A phenylalanine sat on an exposed helix face of the target, near a proline and several isoleucines, in a largely hydrophobic site with polar edges. The target was a bifunctional inhibitor/plant lipid transfer protein/seed storage helical domain-containing protein from Saliceae, possibly a single domain of it, and the binder was a nanobody.

Target sequence: MARIVGFLILAISAQAMAKFDVDPHQCQVIFDNFPYCMDFLIGSNDWPSSQCCQRVYDFNALAEHGMGPRAICECIEIIIRTIPMKLRADRISDLPVRCNTHLSFPISEYMDCSSIN

Starting nanobody: QVQLVESGGGSVQAGGSLRLSCVASGDTSNIYLMGWFRQAPGKEREGVAALLPKNGMTYYADSVKGRFTVSLDNAKNTVYLQMNSLKPEDTALYYCAARVIDPDASPEDFVQEYWGQGTQVTVSA

A model of the two together, with the target as the first chain:
């Protein structure tokens, strides 16, 4: 009895909510470089590599002086959803501390990037 | 379009090994990620291992680290999952997946996902 309505609504809602405004060509630098931080963020290593930390520094510069934090938010969300490993919230919080820096951009699997200026 | 065909599943006793293969064909040049997922009865499908062909980076779920190894043979367009020290909880239908990022597609379609048919792995106590 309930199989028809619930099935259709879920399929349509999931597809419609995945819209991005960023030009995907702008994301290439994120797609190529964010993965260096994934083993720390998923908990496989206890410390971010020097390569990961360098990319955090570079992404801060892109957020502040280049493509802006909204565009980076969208590119990161795409790549996190593409790599099928769950990020740990504690590791996202720890990343800037462990790299002795800050984050000028968000790291999230599911956030509304349009709320960022 | 990408087609994926898995093989190598079967039954094995706990502590045993199996090697899964996944052959990719079609338009394989834009594959960003190849990976293995599994689904046990009554559970959600979960990522097991992933490989990024461009740079060779690999990622593993915590439950399989140190036991499973994902690798790629570019010449054969084939990704492998070597499964050692198998446990009954590894019993599942294993799927190969490819994810393509096409920056020239519409925003809603620039991440595309392809699946194989699945191959059963059964590990008895």
């Amino acid at each position: 009895m309930a199989r028809i309505v619930g099935f259709l609504i879920l399929a349509i809602s999931a597809q419609a909510m995945a819209k991005f405004d960023v030009d995907p060509h702008q994301c290439q630098v994120i797609f190529d470089n964010f993965p260096y931080c994934m083993d720390f963020l998923i908990g496989s290593n206890d410390w971010p590599s020097s390569q990961c930390c360098q990319r955090v520094y570079d992404f801060n510069a892109l957020a502040e002086h280049g493509m802006g934090p909204r565009a980076i938010c969208e590119c990161i969300e795409i790549i996190i959803r593409t790599i099928p490993m769950k990020l740990r919230a504690d590791r996202i919080s720890d990343l800037p501390v462990r790299c002795n820096t800050h984050l000028s951009f968000p790291i999230s699997e599911y956030m509304d990037c349009s709320s960022i200026n | 379009q990408v087609q994926l065909v898995e093989s190598g599943g079967g039954s094995v006793q706990a502590g045993g090994s199996l090697r899964l293969s996944c052959v990719a064909s079609g338009d394989t040049s834009n594959i960003y990620l190849m990976g293995w997922f599994r689904q046990a009865p009554g559970k959600e499908r979960e990522g097991v291992a992933a490989l990024l062909p461009k740079n060779g980076m690999t990622y593993y779920a915590d439950s399989v680290k140190g036991r499973f190894t994902v690798s790629l043979d570019n010449a054969k367009n084939t990704v492998y999952l070597q499964m050692n020290s198998l446990k009954p909880e590894d019993t599942a239908l294993y799927y190969c997946a490819a994810r393509v990022i096409d920056p020239d597609a519409s925003p809603e379609d620039f991440v595309q996902e392809y699946w194989g048919q699945g191959t059963q792995v059964t590990v008895s106590a």

All structures and outcomes came from comparing computed models, and none was measured. Each trial made one change to the parent, the best design up to that point. Residues are numbered sequentially along each chain, not by an antibody scheme.

## Trial 1: Tyr32→Leu

Tyr32, in the nanobody's CDR1, lay against target Phe31, Ile79 and Thr82 and hydrogen-bonded to the Phe31 backbone. With leucine, predicted binding was weaker. Leucine reached the same three residues, but the bond disappeared and the pose shifted, perhaps because this patch needed a broader side chain.

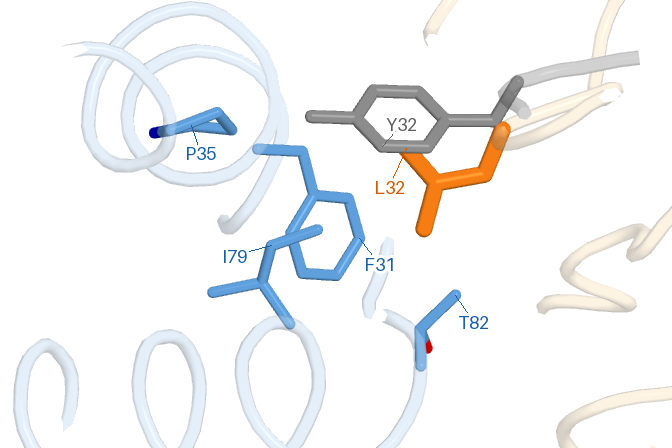
Tyr32→Leu, with the old side chain gray, the new one orange, and target Phe31, Pro35, Ile79 and Thr82 blue. Here and below, any dashes link polar atoms that lie close in one sampled model; a bond that most other predictions lack is treated as absent in the text.

## Trial 2: Ile101→Arg

Ile101 in CDR3 rested on target Phe31. Arginine scored far below the parent. The complex could not be modelled with confidence, so a penalty for putting charge on a hydrophobic surface is only a guess.

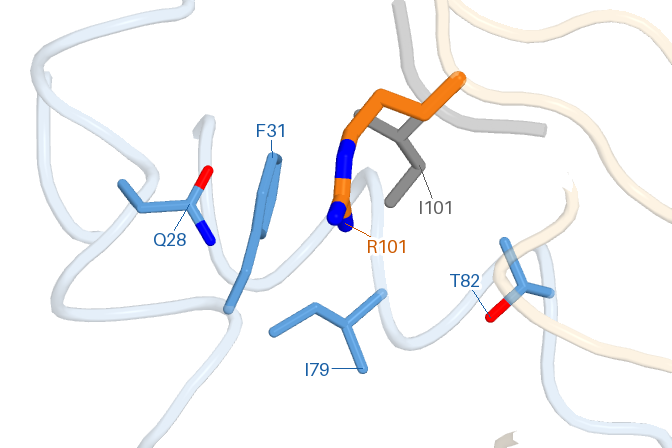
Ile101→Arg near target Gln28, Phe31, Ile79 and Thr82.

## Trial 3: Arg99→Lys

Arg99 in CDR3 touched target Thr82 and hydrogen-bonded to the backbones of Arg81 and Thr82. Lysine was expected to enhance affinity and was carried forward. It kept only the Thr82 interactions, so the contacts did not explain the gain.

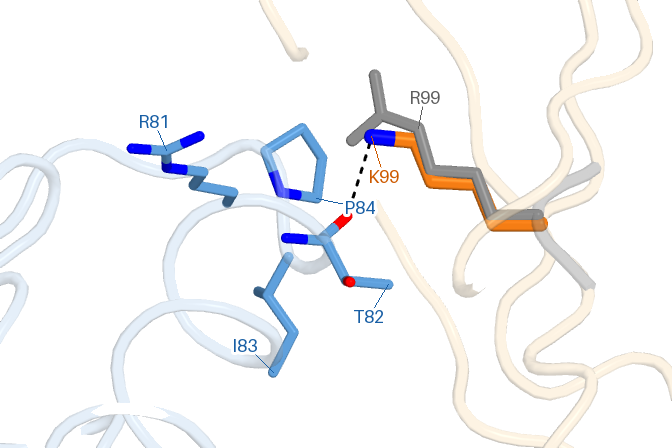
Arg99→Lys beside target Arg81, Thr82, Ile83 and Pro84.

## Trial 4: Leu52→Trp

Leu52 in CDR2 leaned on target Pro35. Tryptophan was predicted to be severely damaging. It added target Met38 and Ile83 as partners, but the nanobody's Met57 lost hold of Pro35, suggesting that the large ring crowded its neighbors.

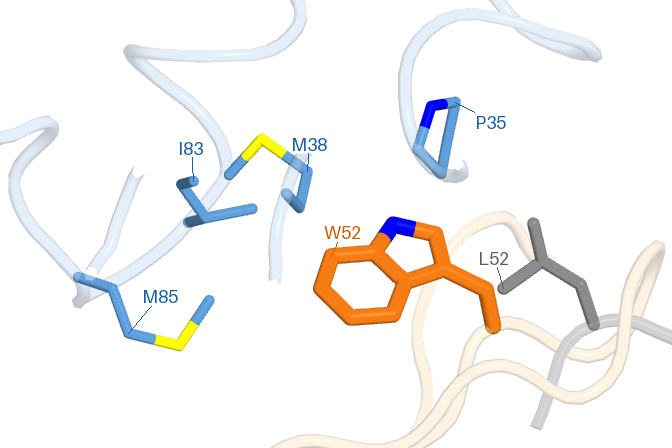
Leu52→Trp with target Pro35, Met38, Ile83 and Met85.

## Trial 5: Ile101→Phe

The nanobody's Ile101, which met target Phe31, was exchanged for an aromatic residue. The result was a much poorer predicted binder. The ring touched target Pro24 as well as Phe31, but nanobody Tyr32 and Lys65 lost contact with target Thr82 and Ser44, respectively. Its bulk may have unsettled the wider interface.

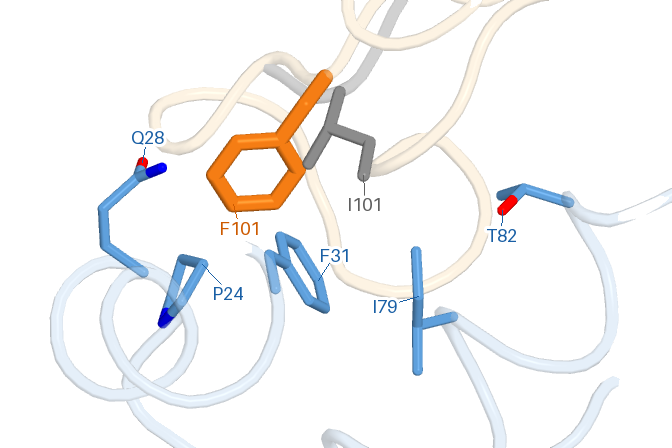
Ile101→Phe near target Pro24, Phe31 and Thr82.

## Trial 6: Tyr32→Leu

This change recurred in the parent carrying Lys99, where Tyr32 still bonded to the backbone of target Phe31 and covered Phe31, Ile79 and Thr82. It was again expected to reduce affinity. Leucine retained Ile79 and Thr82 but lost Phe31 altogether, consistent with too little surface to span the patch.

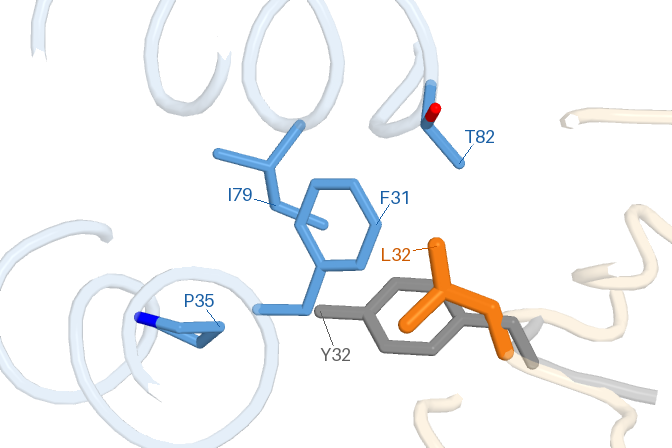
Tyr32→Leu facing target Phe31, Pro35, Ile79 and Thr82.

## Trial 7: Ala50→Met

The small Ala50 in CDR2 sat against target Pro84. Methionine made predicted binding much weaker. It reached target Met85 too, but nanobody Tyr59 lost that residue, and nanobody Lys99 lost its bond to target Thr82. There was probably little room for a longer side chain.

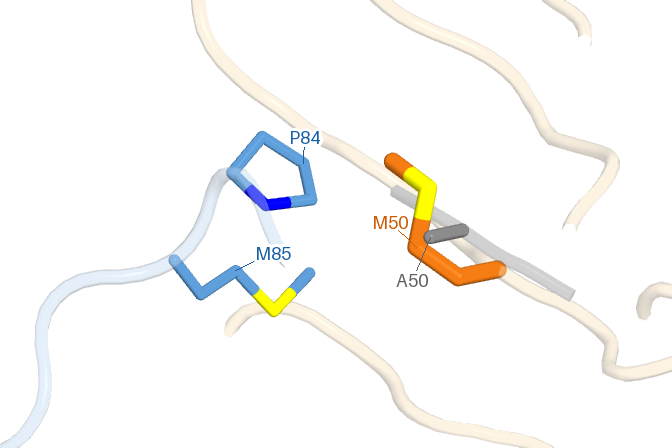
Ala50→Met beside target Pro84 and Met85.

## Trial 8: Pro103→Phe

Pro103 in CDR3 contacted target Pro24 and His25. The phenylalanine variant scored above the parent and replaced it. The ring kept both contacts and extended to target Gln28, probably covering more of the helix than proline could.

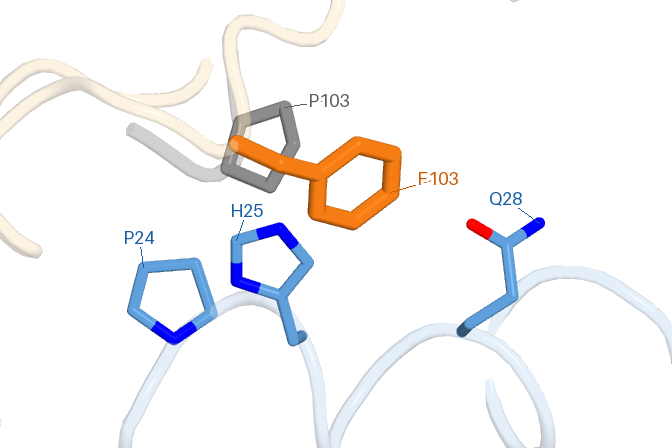
Pro103→Phe with target Pro24, His25 and Gln28.

## Trial 9: Gln112→Arg

Gln112 in CDR3 had no consistent partner on the target. Arginine was predicted to be tolerated, with no clear gain, and was not kept. It found no partner either, as would be expected outside the interface.

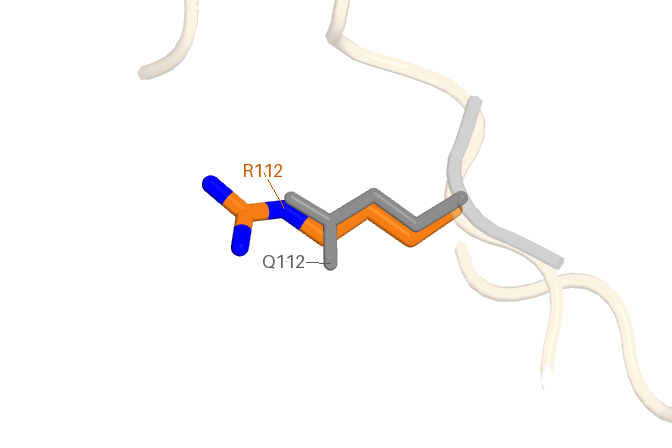
Gln112→Arg, with no target residue near enough to draw.

## Trial 10: Ala105→Val

Ala105 in CDR3 only grazed target Pro24. Valine scored below the parent. It made no lasting contact, while nanobody Tyr59 gained target Pro35 and lost Ile83. The cause was unclear, though a branched side chain may have altered the loop's shape.

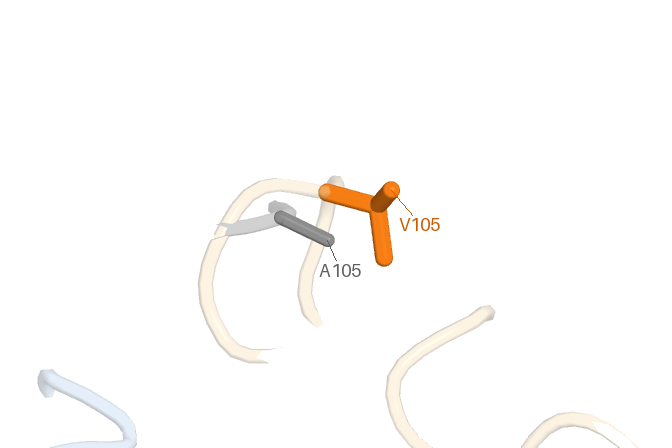
Ala105→Val, with the target too distant to appear.

## Trial 11: Tyr32→Trp

Nanobody Tyr32 spanned target Phe31, Ile79 and Thr82, with a hydrogen bond to the Phe31 backbone. Tryptophan was predicted to be advantageous and joined the parent. It gave up the bond but kept all three neighbors and added target Pro35 and Ile83. Broad aromatic coverage apparently mattered more than the bond.

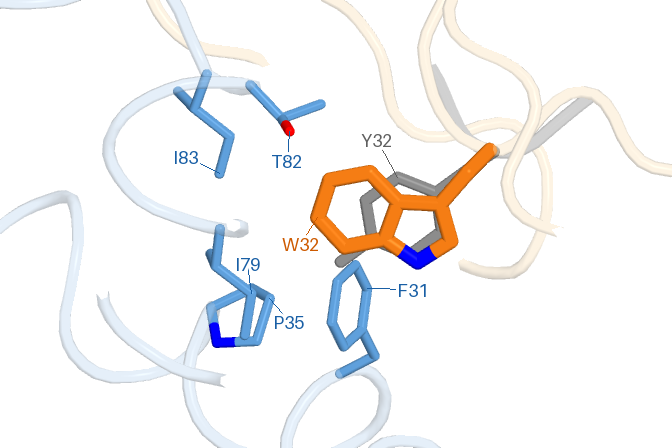
Tyr32→Trp among target Phe31, Pro35, Ile79, Thr82 and Ile83.

## Trial 12: Phe103→Gln

In the new parent, nanobody Phe103 touched target Pro24, Cys27, Gln28 and Phe31, and its backbone hydrogen-bonded to His25. Glutamine was expected to reduce affinity. It touched His25 and bonded to Gln28, but nanobody Trp32 lost target Phe31. The new polar bond seemed a poor substitute for the ring's packing.

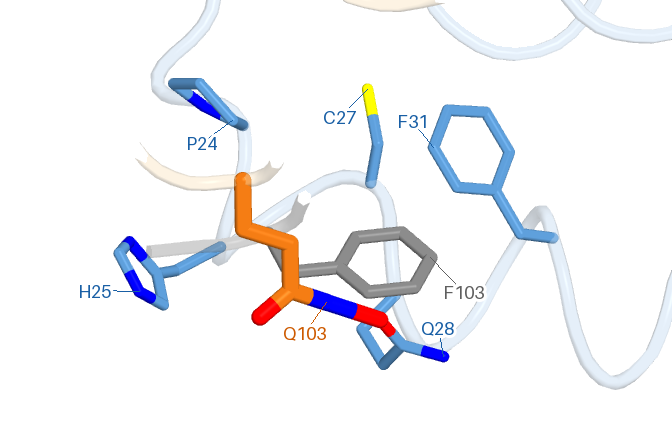
Phe103→Gln beside target Pro24, His25, Cys27, Gln28 and Phe31.

## Trial 13: Tyr59→Trp

Tyr59 in CDR2 hydrogen-bonded to the backbone of target Pro35 and nestled among Met38, Ile42, Ile83 and Met85. Tryptophan gave a poorer predicted binder. It gained packing against target Pro35 and Asp39 but lost Met85 and the bond, suggesting that tyrosine's size and hydroxyl suited this spot.

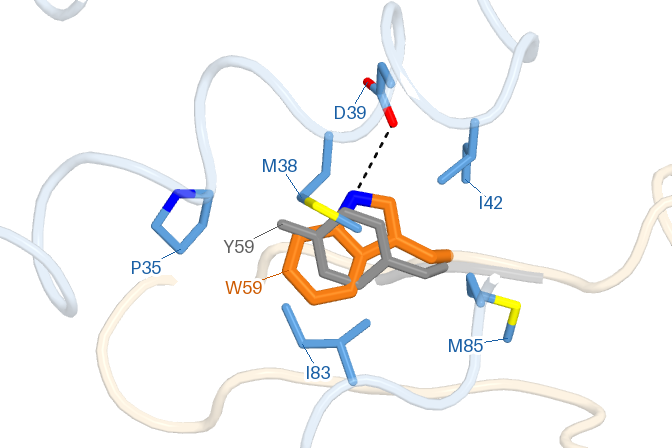
Tyr59→Trp among target Pro35, Met38, Asp39, Ile42, Ile83 and Met85.

## Trial 14: Ala105→Gly

Nanobody Ala105, just within reach of target Pro24, lost its methyl group. The variant scored about level with the parent and was not adopted. Glycine also merely brushed Pro24, so the methyl probably contributed little.

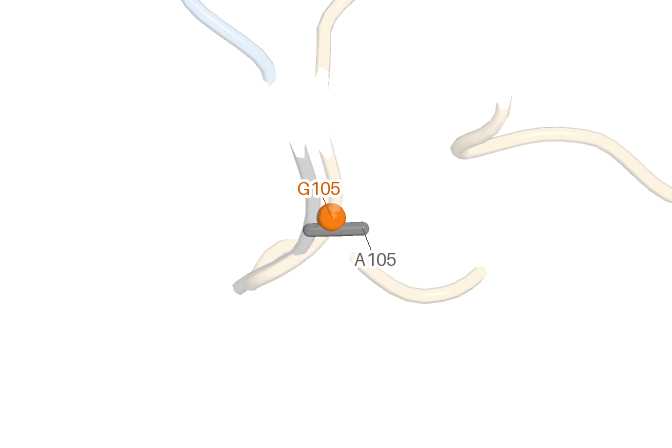
Ala105→Gly, with no target residue close enough to show.

## Trial 15: Trp32→Leu

Nanobody Trp32 covered target Phe31, Pro35, Ile79, Thr82 and Ile83. With leucine, predicted binding was far weaker. Pro35 and Ile83 fell out of its reach, and nanobody Phe103 lost its bonds to target His25. Together with the earlier leucine trials, this pointed to a need for a large aromatic surface.

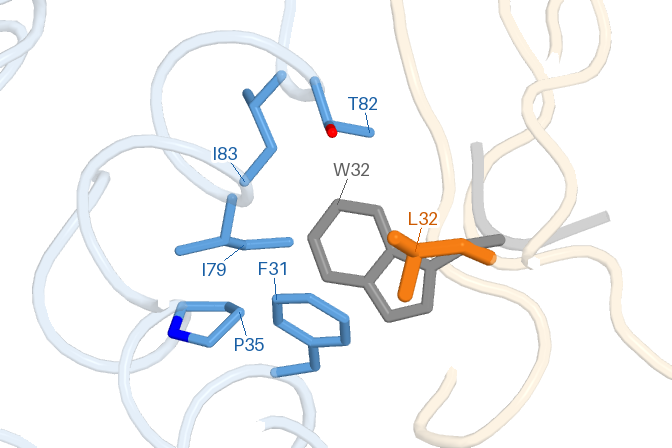
Trp32→Leu facing target Phe31, Pro35, Ile79, Thr82 and Ile83.

## Trial 16: Leu33→Ile

Leu33 in CDR1 pressed against target Ile83. Its isomer was expected to reduce affinity sharply. Isoleucine only skimmed target Thr82, Ile83 and Pro84, while nanobody Trp32 and Tyr59 lost target Pro35 and Ile83, respectively. Branching nearer the backbone likely spoiled a close fit.

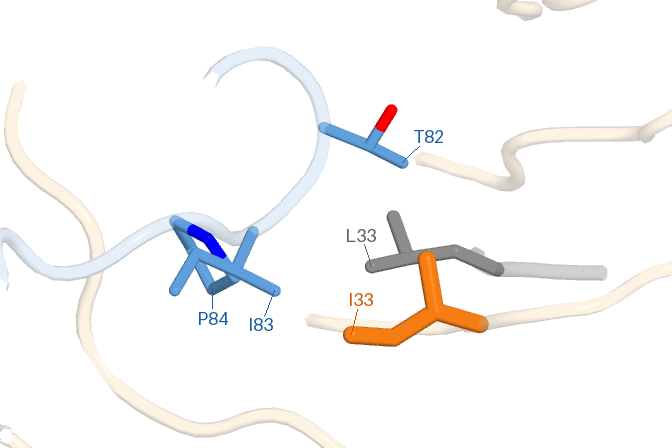
Leu33→Ile near target Thr82, Ile83 and Pro84.

## Trial 17: Pro107→Ile

Pro107 in CDR3 lay on target Pro24. Isoleucine left predicted binding about the same, and the parent was retained. It added target Met17 and Phe20, but nanobody Phe103 lost a bond to target His25, which may have offset any benefit.

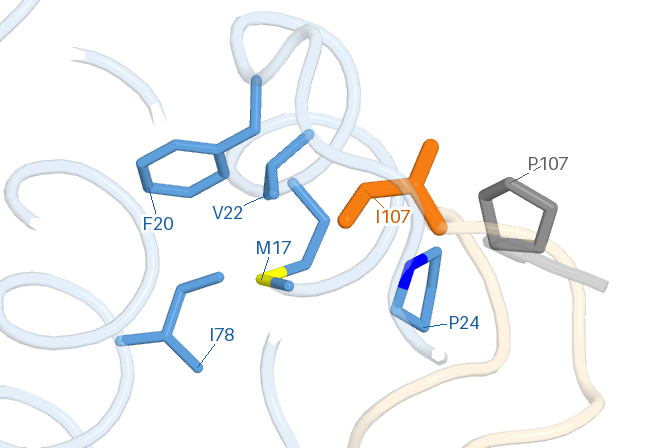
Pro107→Ile, with the parent overlaid on the new pose, near target Met17, Phe20 and Pro24.

## The final design

The best design combined Arg99→Lys, Pro103→Phe and Tyr32→Trp. It scored far above the starting nanobody, and its interface was predicted with confidence.

Final nanobody: QVQLVESGGGSVQAGGSLRLSCVASGDTSNIWLMGWFRQAPGKEREGVAALLPKNGMTYYADSVKGRFTVSLDNAKNTVYLQMNSLKPEDTALYYCAAKVIDFDASPEDFVQEYWGQGTQVTVSA

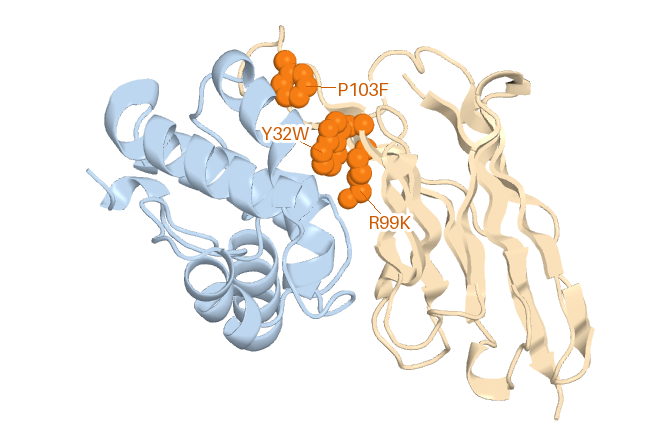
The final complex, with the target pale blue, the nanobody pale orange and the changed side chains as orange spheres.

The predictions favored large aromatic side chains around target Phe31. On the nanobody, this meant tryptophan at position 32, bridging to target Pro35 and Ile83, and phenylalanine at 103, lying along the helix from target Pro24. Lysine was preferred to arginine at nanobody position 99, beside target Thr82.

Elsewhere, the models favored the nanobody's existing shapes: leucine at 33 and 52, a small alanine at 50, a hydrogen-bonding tyrosine at 59 and isoleucine at 101. They argued against extra bulk at 50, 52, 59 and 101, branching near the backbone at 33 and 105, leucine at 32 and glutamine at 103. The changes at 107 and 112 offered no clear advantage. Reaching more target residues was not enough, particularly when other parts of the interface lost their contacts in return.